# Substitutions in a minibinder against an antibiotic biosynthesis monooxygenase

The target was an antibiotic biosynthesis monooxygenase from a Lentisphaerota bacterium, or possibly one domain of it. Its site combined a helical stretch with the neighboring β-strands and loops, and the binder was a 93-residue helical miniprotein.

Target sequence: MIHLVVTMQVRPDSRQAFLDLFGRLRPTVLAEAGCVQYQLFADLPGGTQAPDPNCFTLLEQWESEAHLKAHLAAPHMKTFSQAAGPLRVATTVRILRPVP

Starting binder: SKVSKEVRKEFEKIEAKIREQEDKHNPEKAAEYLEELIKVAKENGVLHAVEDMLWEAFFYAFAMLIHANLSPEEAKKYENLAKVAEEALEELK

Predicted starting complex, target first:
Amino acid sequence: MIHLVVTMQVRPDSRQAFLDLFGRLRPTVLAEAGCVQYQLFADLPGGTQAPDPNCFTLLEQWESEAHLKAHLAAPHMKTFSQAAGPLRVATTVRILRPVP
Amino acid sequence: SKVSKEVRKEFEKIEAKIREQEDKHNPEKAAEYLEELIKVAKENGVLHAVEDMLWEAFFYAFAMLIHANLSPEEAKKYENLAKVAEEALEELK
């Protein structure tokens, strides 16, 4: 089981365009072999940082390294990256395994 | 494991250099060290012993390609890093 935590800072004027692109992508990713989770989150208040309406967190779970590899190399991910790139300011990615 | 103590120490040293370059977002240097690691592992007949580093480099490179806002020149460097890792991973199949 592989987990990803992706944070994306979106340009202020691109929030809805980004959400529309992601919404079109998500059903395709959920249909991929080994996709366990692919969910975008917005900030809620009450954390140690003020919520940022232009920051989104993507949580992913994949059954294996091979499934994640196939996902990352898929044509629909390249298409998404090309369309979403101009809408994003910054991205961080953490790739995680469970601690037994 | 068939990996000698001396070879394992050498792998750990090269792997640390790869991770340092990933942390610095220097995919060209990361690819150079990954190629060195692959070469040493193949020369010792133990490519499987560095499989985790191959997966780490591949995932790092593609995460940057998909989620970072890269110039075409920077994207080419991450594509090369992913290719170096992928070719070695295919040899393990």

All structures and outcomes came from a model's assessment of the predicted interface, not from measurement.

At the start, the binder's third helix made most of the contacts. Its Trp55, Phe58, Phe59, Phe62 and Ile66 lay along the target's helical stretch from Glu65 to Met77, while its Ala63 and His67 faced the strands. From the fourth helix, binder Glu86 and Glu90 formed salt bridges with target Lys69. Each step was made on, and compared with, the best design so far, called the working design.

## Step 1: Glu86Pro

Glu86Pro was predicted to destabilize binding. The binder's glutamate had rested against target Lys69 and paired with its charge, and with proline the complex could not be modelled reliably. Proline has neither a charge nor a backbone amide hydrogen, so the lost salt bridge, a disturbed fourth helix or both may have been responsible. Glu86 stayed.

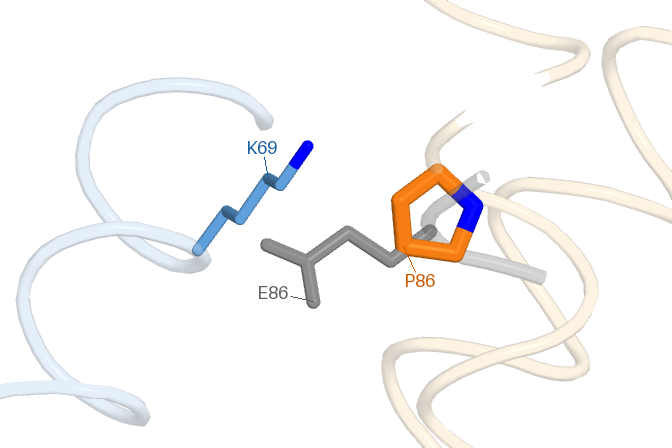
Binder Glu86Pro beside target Lys69, with the old side chain in gray, the new one in orange and the target residue in blue. The close-ups each come from a single predicted structure, whose polar contacts are dashed; some don't hold up in repeat predictions, and the text doesn't count them.

## Step 2: Trp55Gln

Against the working design, Trp55Gln was a predicted loss. The tryptophan on the binder's third helix had covered target Glu65 and Lys69, whereas the glutamine variant had no dependable placement. An indole can lie across the aliphatic parts of such charged side chains, and a smaller, polar amide probably could not replace that surface. Trp55 was retained.

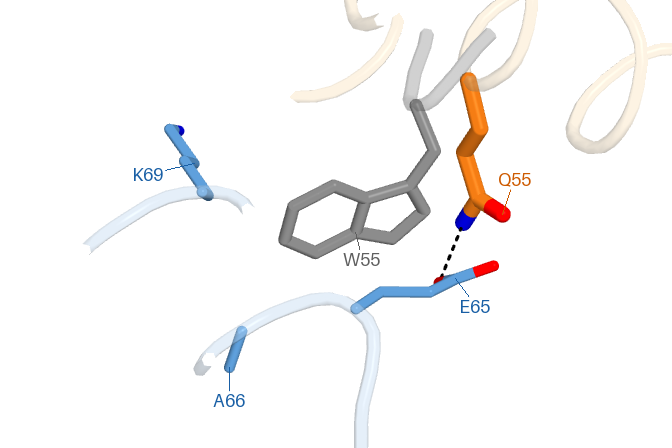
Binder Trp55Gln with target Glu65, Ala66 and Lys69.

## Step 3: Ala68His

With Ala68His, modelled binding held about steady. In the loop after the binder's third helix, alanine had only grazed target Arg88. Histidine leaned on target Thr91 and hydrogen bonded to its backbone, but the added contact brought no clear benefit, perhaps because it only repaid the cost of taking a polar ring out of water. The substitution was not kept.

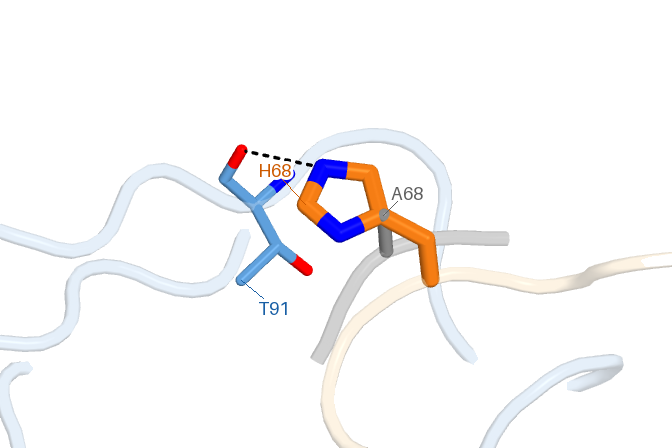
Binder Ala68His next to target Thr91.

## Step 4: Phe58Tyr

When Phe58Tyr was made, predicted affinity climbed. Either ring on the binder's third helix lay against target Lys69, and the contact changes came elsewhere. Binder Asp52 gained a salt bridge to target Arg97, and binder Asn69 a hydrogen bond to the backbone of target Arg88. Meanwhile binder Phe62 left target Ala73, and binder His67 stopped packing against target Thr91 and Val93.

Tyrosine keeps the aromatic face and adds a polar edge, which may have suited the lysine's surroundings and seated the helix a little differently. This variant became the working design.

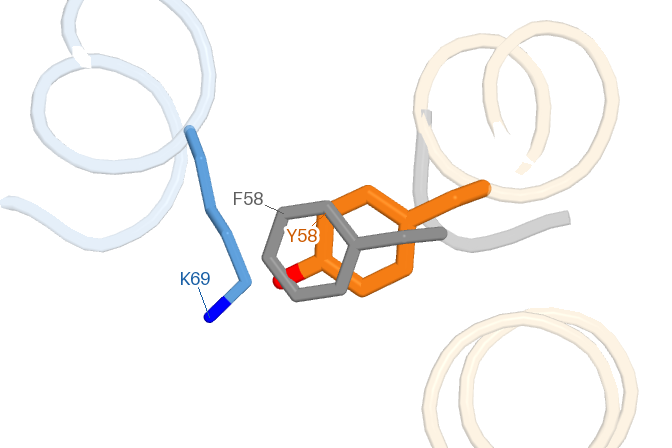
Binder Phe58Tyr alongside target Lys69.

## Step 5: His67Met

His67Met was computed to be unfavorable for binding. At the end of the binder's third helix, histidine had touched target Val6 and made backbone hydrogen bonds with target Arg88 and Thr91. The methionine variant could not be positioned with confidence, leaving no new contacts to explain the loss. The working design was unchanged.

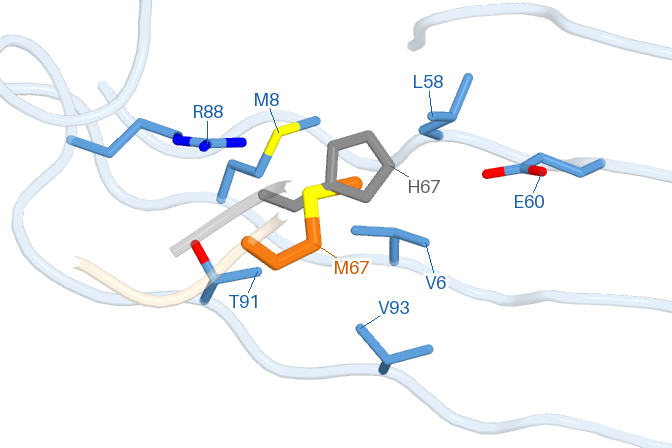
Binder His67Met among target Val6, Met8, Leu58, Glu60, Arg88, Thr91 and Val93.

## Step 6: Ile66Leu/His67Met

Ile66Leu/His67Met was a predicted gain over the working design. Binder Leu66 kept isoleucine's contacts with target Leu72 and Met77 and its backbone hydrogen bond to Arg88, while packing against target Ser81 gave way to a backbone hydrogen bond. Binder Met67 lay against target Thr91 and kept the backbone bond there, without histidine's contacts to Val6 and Arg88. Binder Asn69 moved its hydrogen bond from target Arg88 to Gly85, and binder Phe62 and Glu86 settled against target Ala73 and Lys69, respectively.

Methionine alone had been a loss, so its effect depended on its neighbor. Leucine branches farther from the backbone than isoleucine and may have let this end of the helix fit more easily, though it was never tried alone. Both substitutions were carried forward.

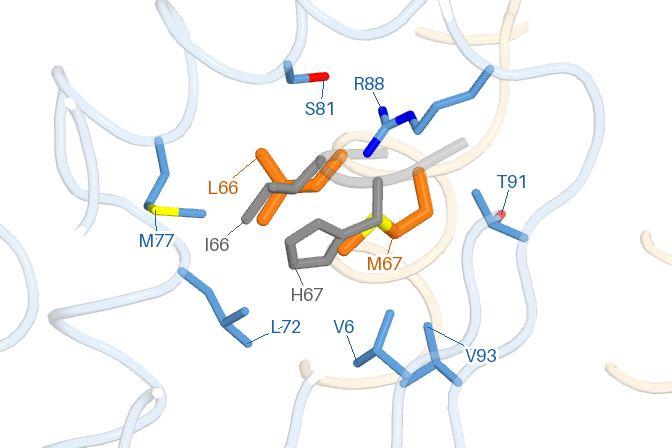
Binder Ile66Leu/His67Met with target Val6, Leu72, Met77, Ser81, Arg88, Thr91 and Val93.

## Step 7: Tyr58Asn

With Tyr58Asn, binding dropped sharply in the model. The binder's ring had rested on target Lys69, and no trustworthy arrangement emerged without it. Since both phenylalanine and tyrosine had made this contact, asparagine was probably too short and polar to cover the lysine's hydrocarbon stem. Tyr58 stayed.

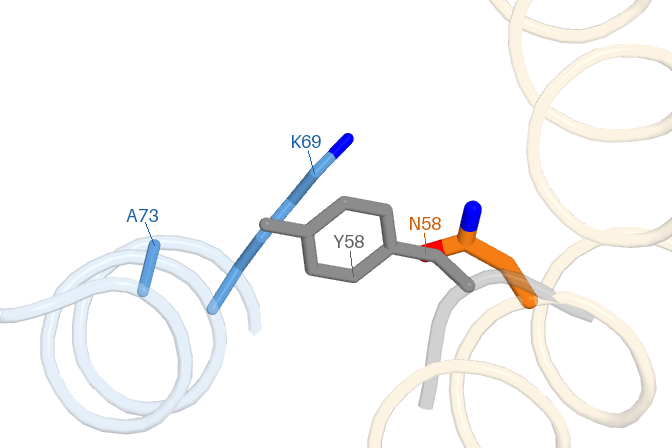
Binder Tyr58Asn near target Lys69 and Ala73.

## Step 8: Phe59Ile/Met67Thr

When Phe59Ile/Met67Thr was made, predicted affinity fell steeply. Binder Phe59 had bridged target Glu65, Leu68, Lys69 and Leu72 on the helix and Ile95 on a strand, while binder Met67 had contacted target Thr91. The variant's position on the target was uncertain. Both replacements are smaller and β-branched, so they may have left gaps or weakened the third helix, but their effects could not be separated. Neither was kept.

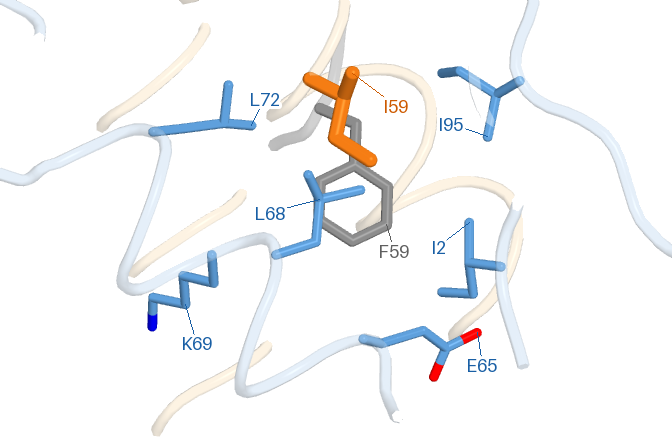
Binder Phe59Ile amid target Ile2, Glu65, Leu68, Lys69, Leu72 and Ile95.

## Step 9: Ala63Asp

Ala63Asp was predicted to be strongly destabilizing for binding. This alanine on the binder's third helix had only brushed target Val93, yet the aspartate variant gave no convincing complex. A carboxylate facing valine would probably lose water without finding a partner, a reminder that a light contact need not mark a tolerant position. Ala63 was retained.

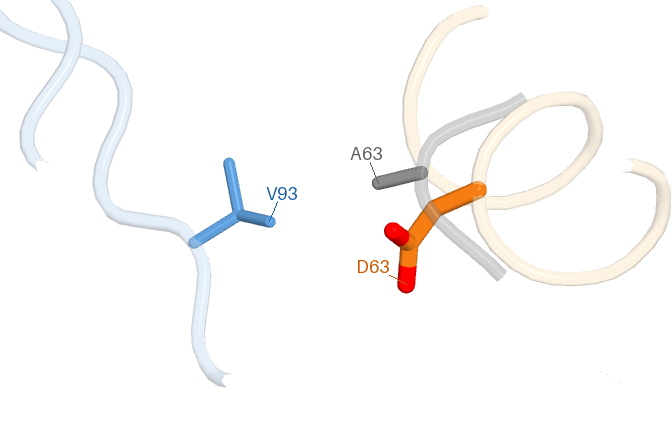
Binder Ala63Asp opposite target Val93.

## Step 10: Met67Tyr

Relative to the working design, Met67Tyr gave a computed gain in binding. Where methionine had contacted only target Thr91, tyrosine reached a pocket lined by target Val6, Met8, Leu58, Met77 and Phe80. It hydrogen bonded to target Tyr38 and Glu60, and made backbone hydrogen bonds with Arg88 and Thr91. A largely nonpolar pocket containing polar partners plausibly suited a rigid ring tipped with a hydroxyl.

Elsewhere, binder Asp52, Glu56 and Tyr60 engaged target Arg97, Ile95 and Val93, respectively, while some packing against target Lys69 and Ala73 was lost. Tyr67 joined the working design.

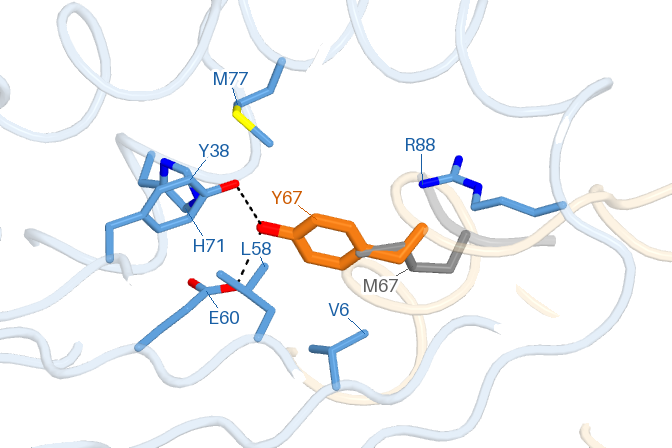
Binder Met67Tyr with target Val6, Tyr38, Leu58, Glu60, His71, Met77 and Arg88.

## Step 11: Tyr60Ile

With Tyr60Ile, modelled binding dropped a long way. From the binder's third helix, tyrosine had reached target Val93, but isoleucine made no lasting contact. Binder Glu56 and Met64 also came away from target Ile95 and Val93, and binder Tyr67 traded target Met8 for packing against Thr91 and Val93. The long aromatic side chain may have helped hold the helix against this strand. Tyr60 stayed.

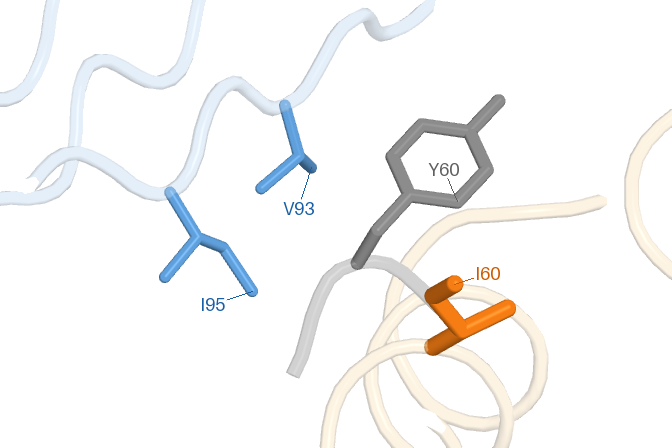
Binder Tyr60Ile beside target Val93 and Ile95.

## Step 12: Glu86Asp

When Glu86Asp was made, expected affinity declined. Aspartate kept the salt bridge to target Lys69 and also packed against it, but binder Asp52, Glu56 and Tyr60 lost target Arg97, Ile95 and Val93. Binder Trp55 and Phe62 gained contacts on the target's helical side. The shorter acid may have drawn the binder toward the lysine and away from the strand, suggesting that reach mattered as well as charge. Glu86 was retained.

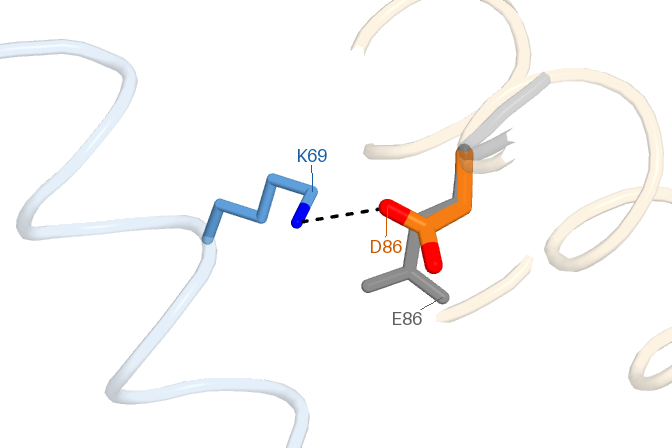
Binder Glu86Asp with target Lys69, the old binder superimposed on the new pose.

## Step 13: Tyr60Leu/Asn69Asp

Tyr60Leu/Asn69Asp was a large predicted loss against the working design. Binder Tyr60 had covered target Val93, and the binder's loop residue Asn69 had touched target Gly85 and hydrogen bonded to the backbones of Gly85 and Arg88. Neither replacement held a consistent contact, and binder Asp52, Glu56 and Met64 lost their partners too.

Leucine lacks tyrosine's reach, and aspartate lacks the amide that can donate hydrogen bonds to backbone carbonyls. Either could have contributed, and the pair was discarded.

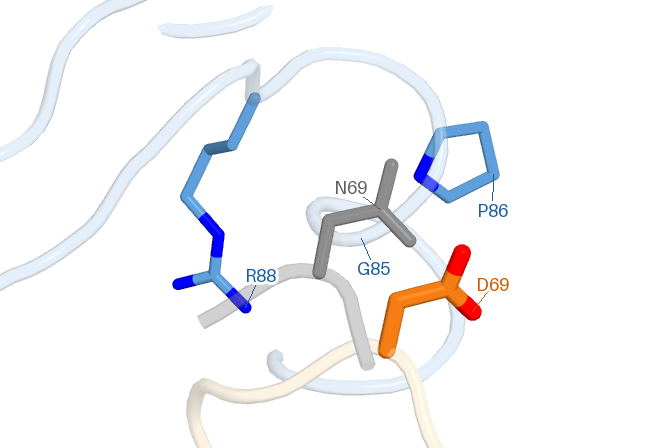
Binder Asn69Asp near target Gly85, Pro86 and Arg88.

## Step 14: Asn69Tyr

Asn69Tyr was computed to weaken binding severely. The new ring in the binder's loop lay against target Gly85 and Pro86, but the hydrogen bonds to the target backbone disappeared. Binder Asp52, Glu56 and Tyr60 again lost their contacts. Added surface apparently could not replace a compact amide's hydrogen bonds, a reading consistent with the aspartate variant. Asn69 stayed.

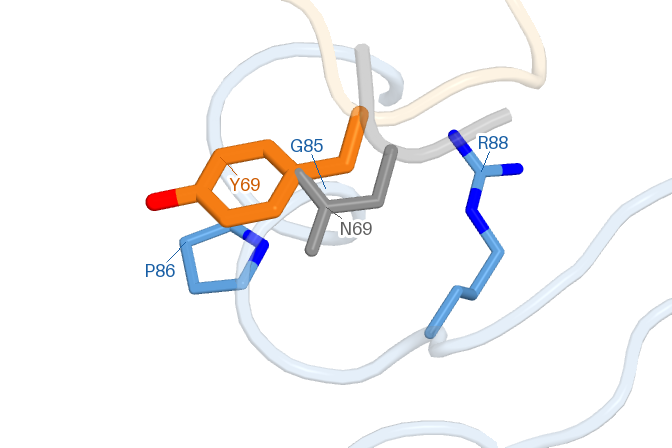
Binder Asn69Tyr with target Gly85, Pro86 and Arg88.

## Step 15: Asp52Ile

With Asp52Ile, predicted binding was essentially unchanged. The aspartate on the binder's third helix had formed a salt bridge with target Arg97, while isoleucine found no regular partner. Salt bridges open to water often contribute little, which may have applied here. The loss of this bridge was therefore unlikely to account for steps 12 to 14. The working design kept Asp52.

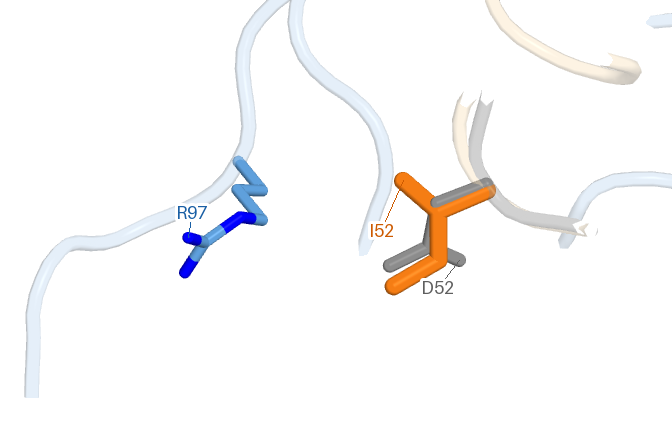
Binder Asp52Ile next to target Arg97.

## Step 16: Phe62Glu

When Phe62Glu was made, predicted affinity rose. Both side chains, on the binder's third helix, rested against target Leu72, so the contacts did not explain the gain. Glutamate's methylene groups may have supplied enough packing while its charged tip faced water. The substitution was kept.

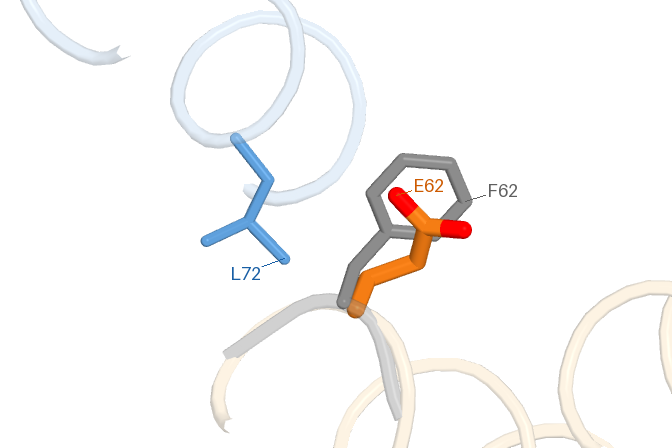
Binder Phe62Glu beside target Leu72.

## The resulting design: Phe58Tyr/Phe62Glu/Ile66Leu/His67Tyr

The best design overall was the one from step 16: SKVSKEVRKEFEKIEAKIREQEDKHNPEKAAEYLEELIKVAKENGVLHAVEDMLWEAYFYAEAMLLYANLSPEEAKKYENLAKVAEEALEELK

It was predicted to bind far better than the starting binder, and its interface was modelled with confidence. In that complex, binder Tyr67 also hydrogen bonded to target His71, and binder Phe59 also touched target Ile2.

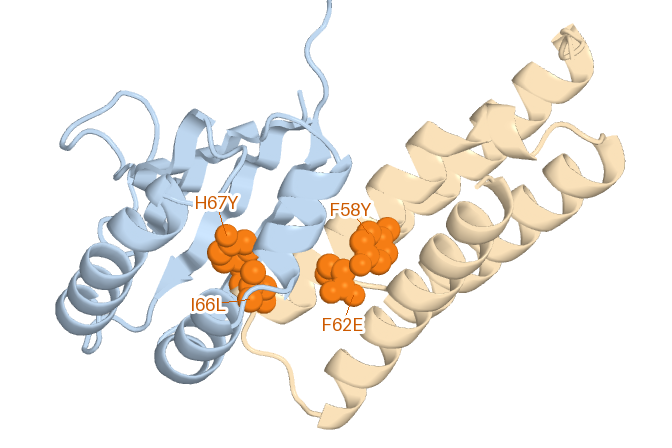
The whole final complex, with the target in pale blue, the binder in pale orange and the side chains that differ from the start as orange spheres.

## What this target wanted from a binder

The predictions favored a helix spanning the target's helical stretch and strands, with tyrosine at binder position 67 filling the pocket and bonding to target Tyr38 and Glu60. On the helical side, they favored aromatic residues at binder positions 55 and 58, with tyrosine preferred at 58. Binder Phe59 and Leu66 also packed there, although each was changed only as part of a pair. Glutamate was preferred to phenylalanine at binder position 62, and to aspartate or proline at 86, opposite target Lys69.

Facing target Val93, the predictions favored tyrosine at binder position 60 and a small, uncharged residue at 63. In the binder's loop they favored asparagine at 69, bonded to the target backbone. Binder positions 52 and 68 each tolerated the replacement tried.

The predictions argued against replacing binder Trp55 or Tyr58 with small amides, shortening Tyr60 or Glu86, putting proline at 86 or an acid at 63, and giving up the amide at 69. Methionine at 67 was disfavored beside Ile66 yet part of a gain beside Leu66, so these neighbors were best judged together.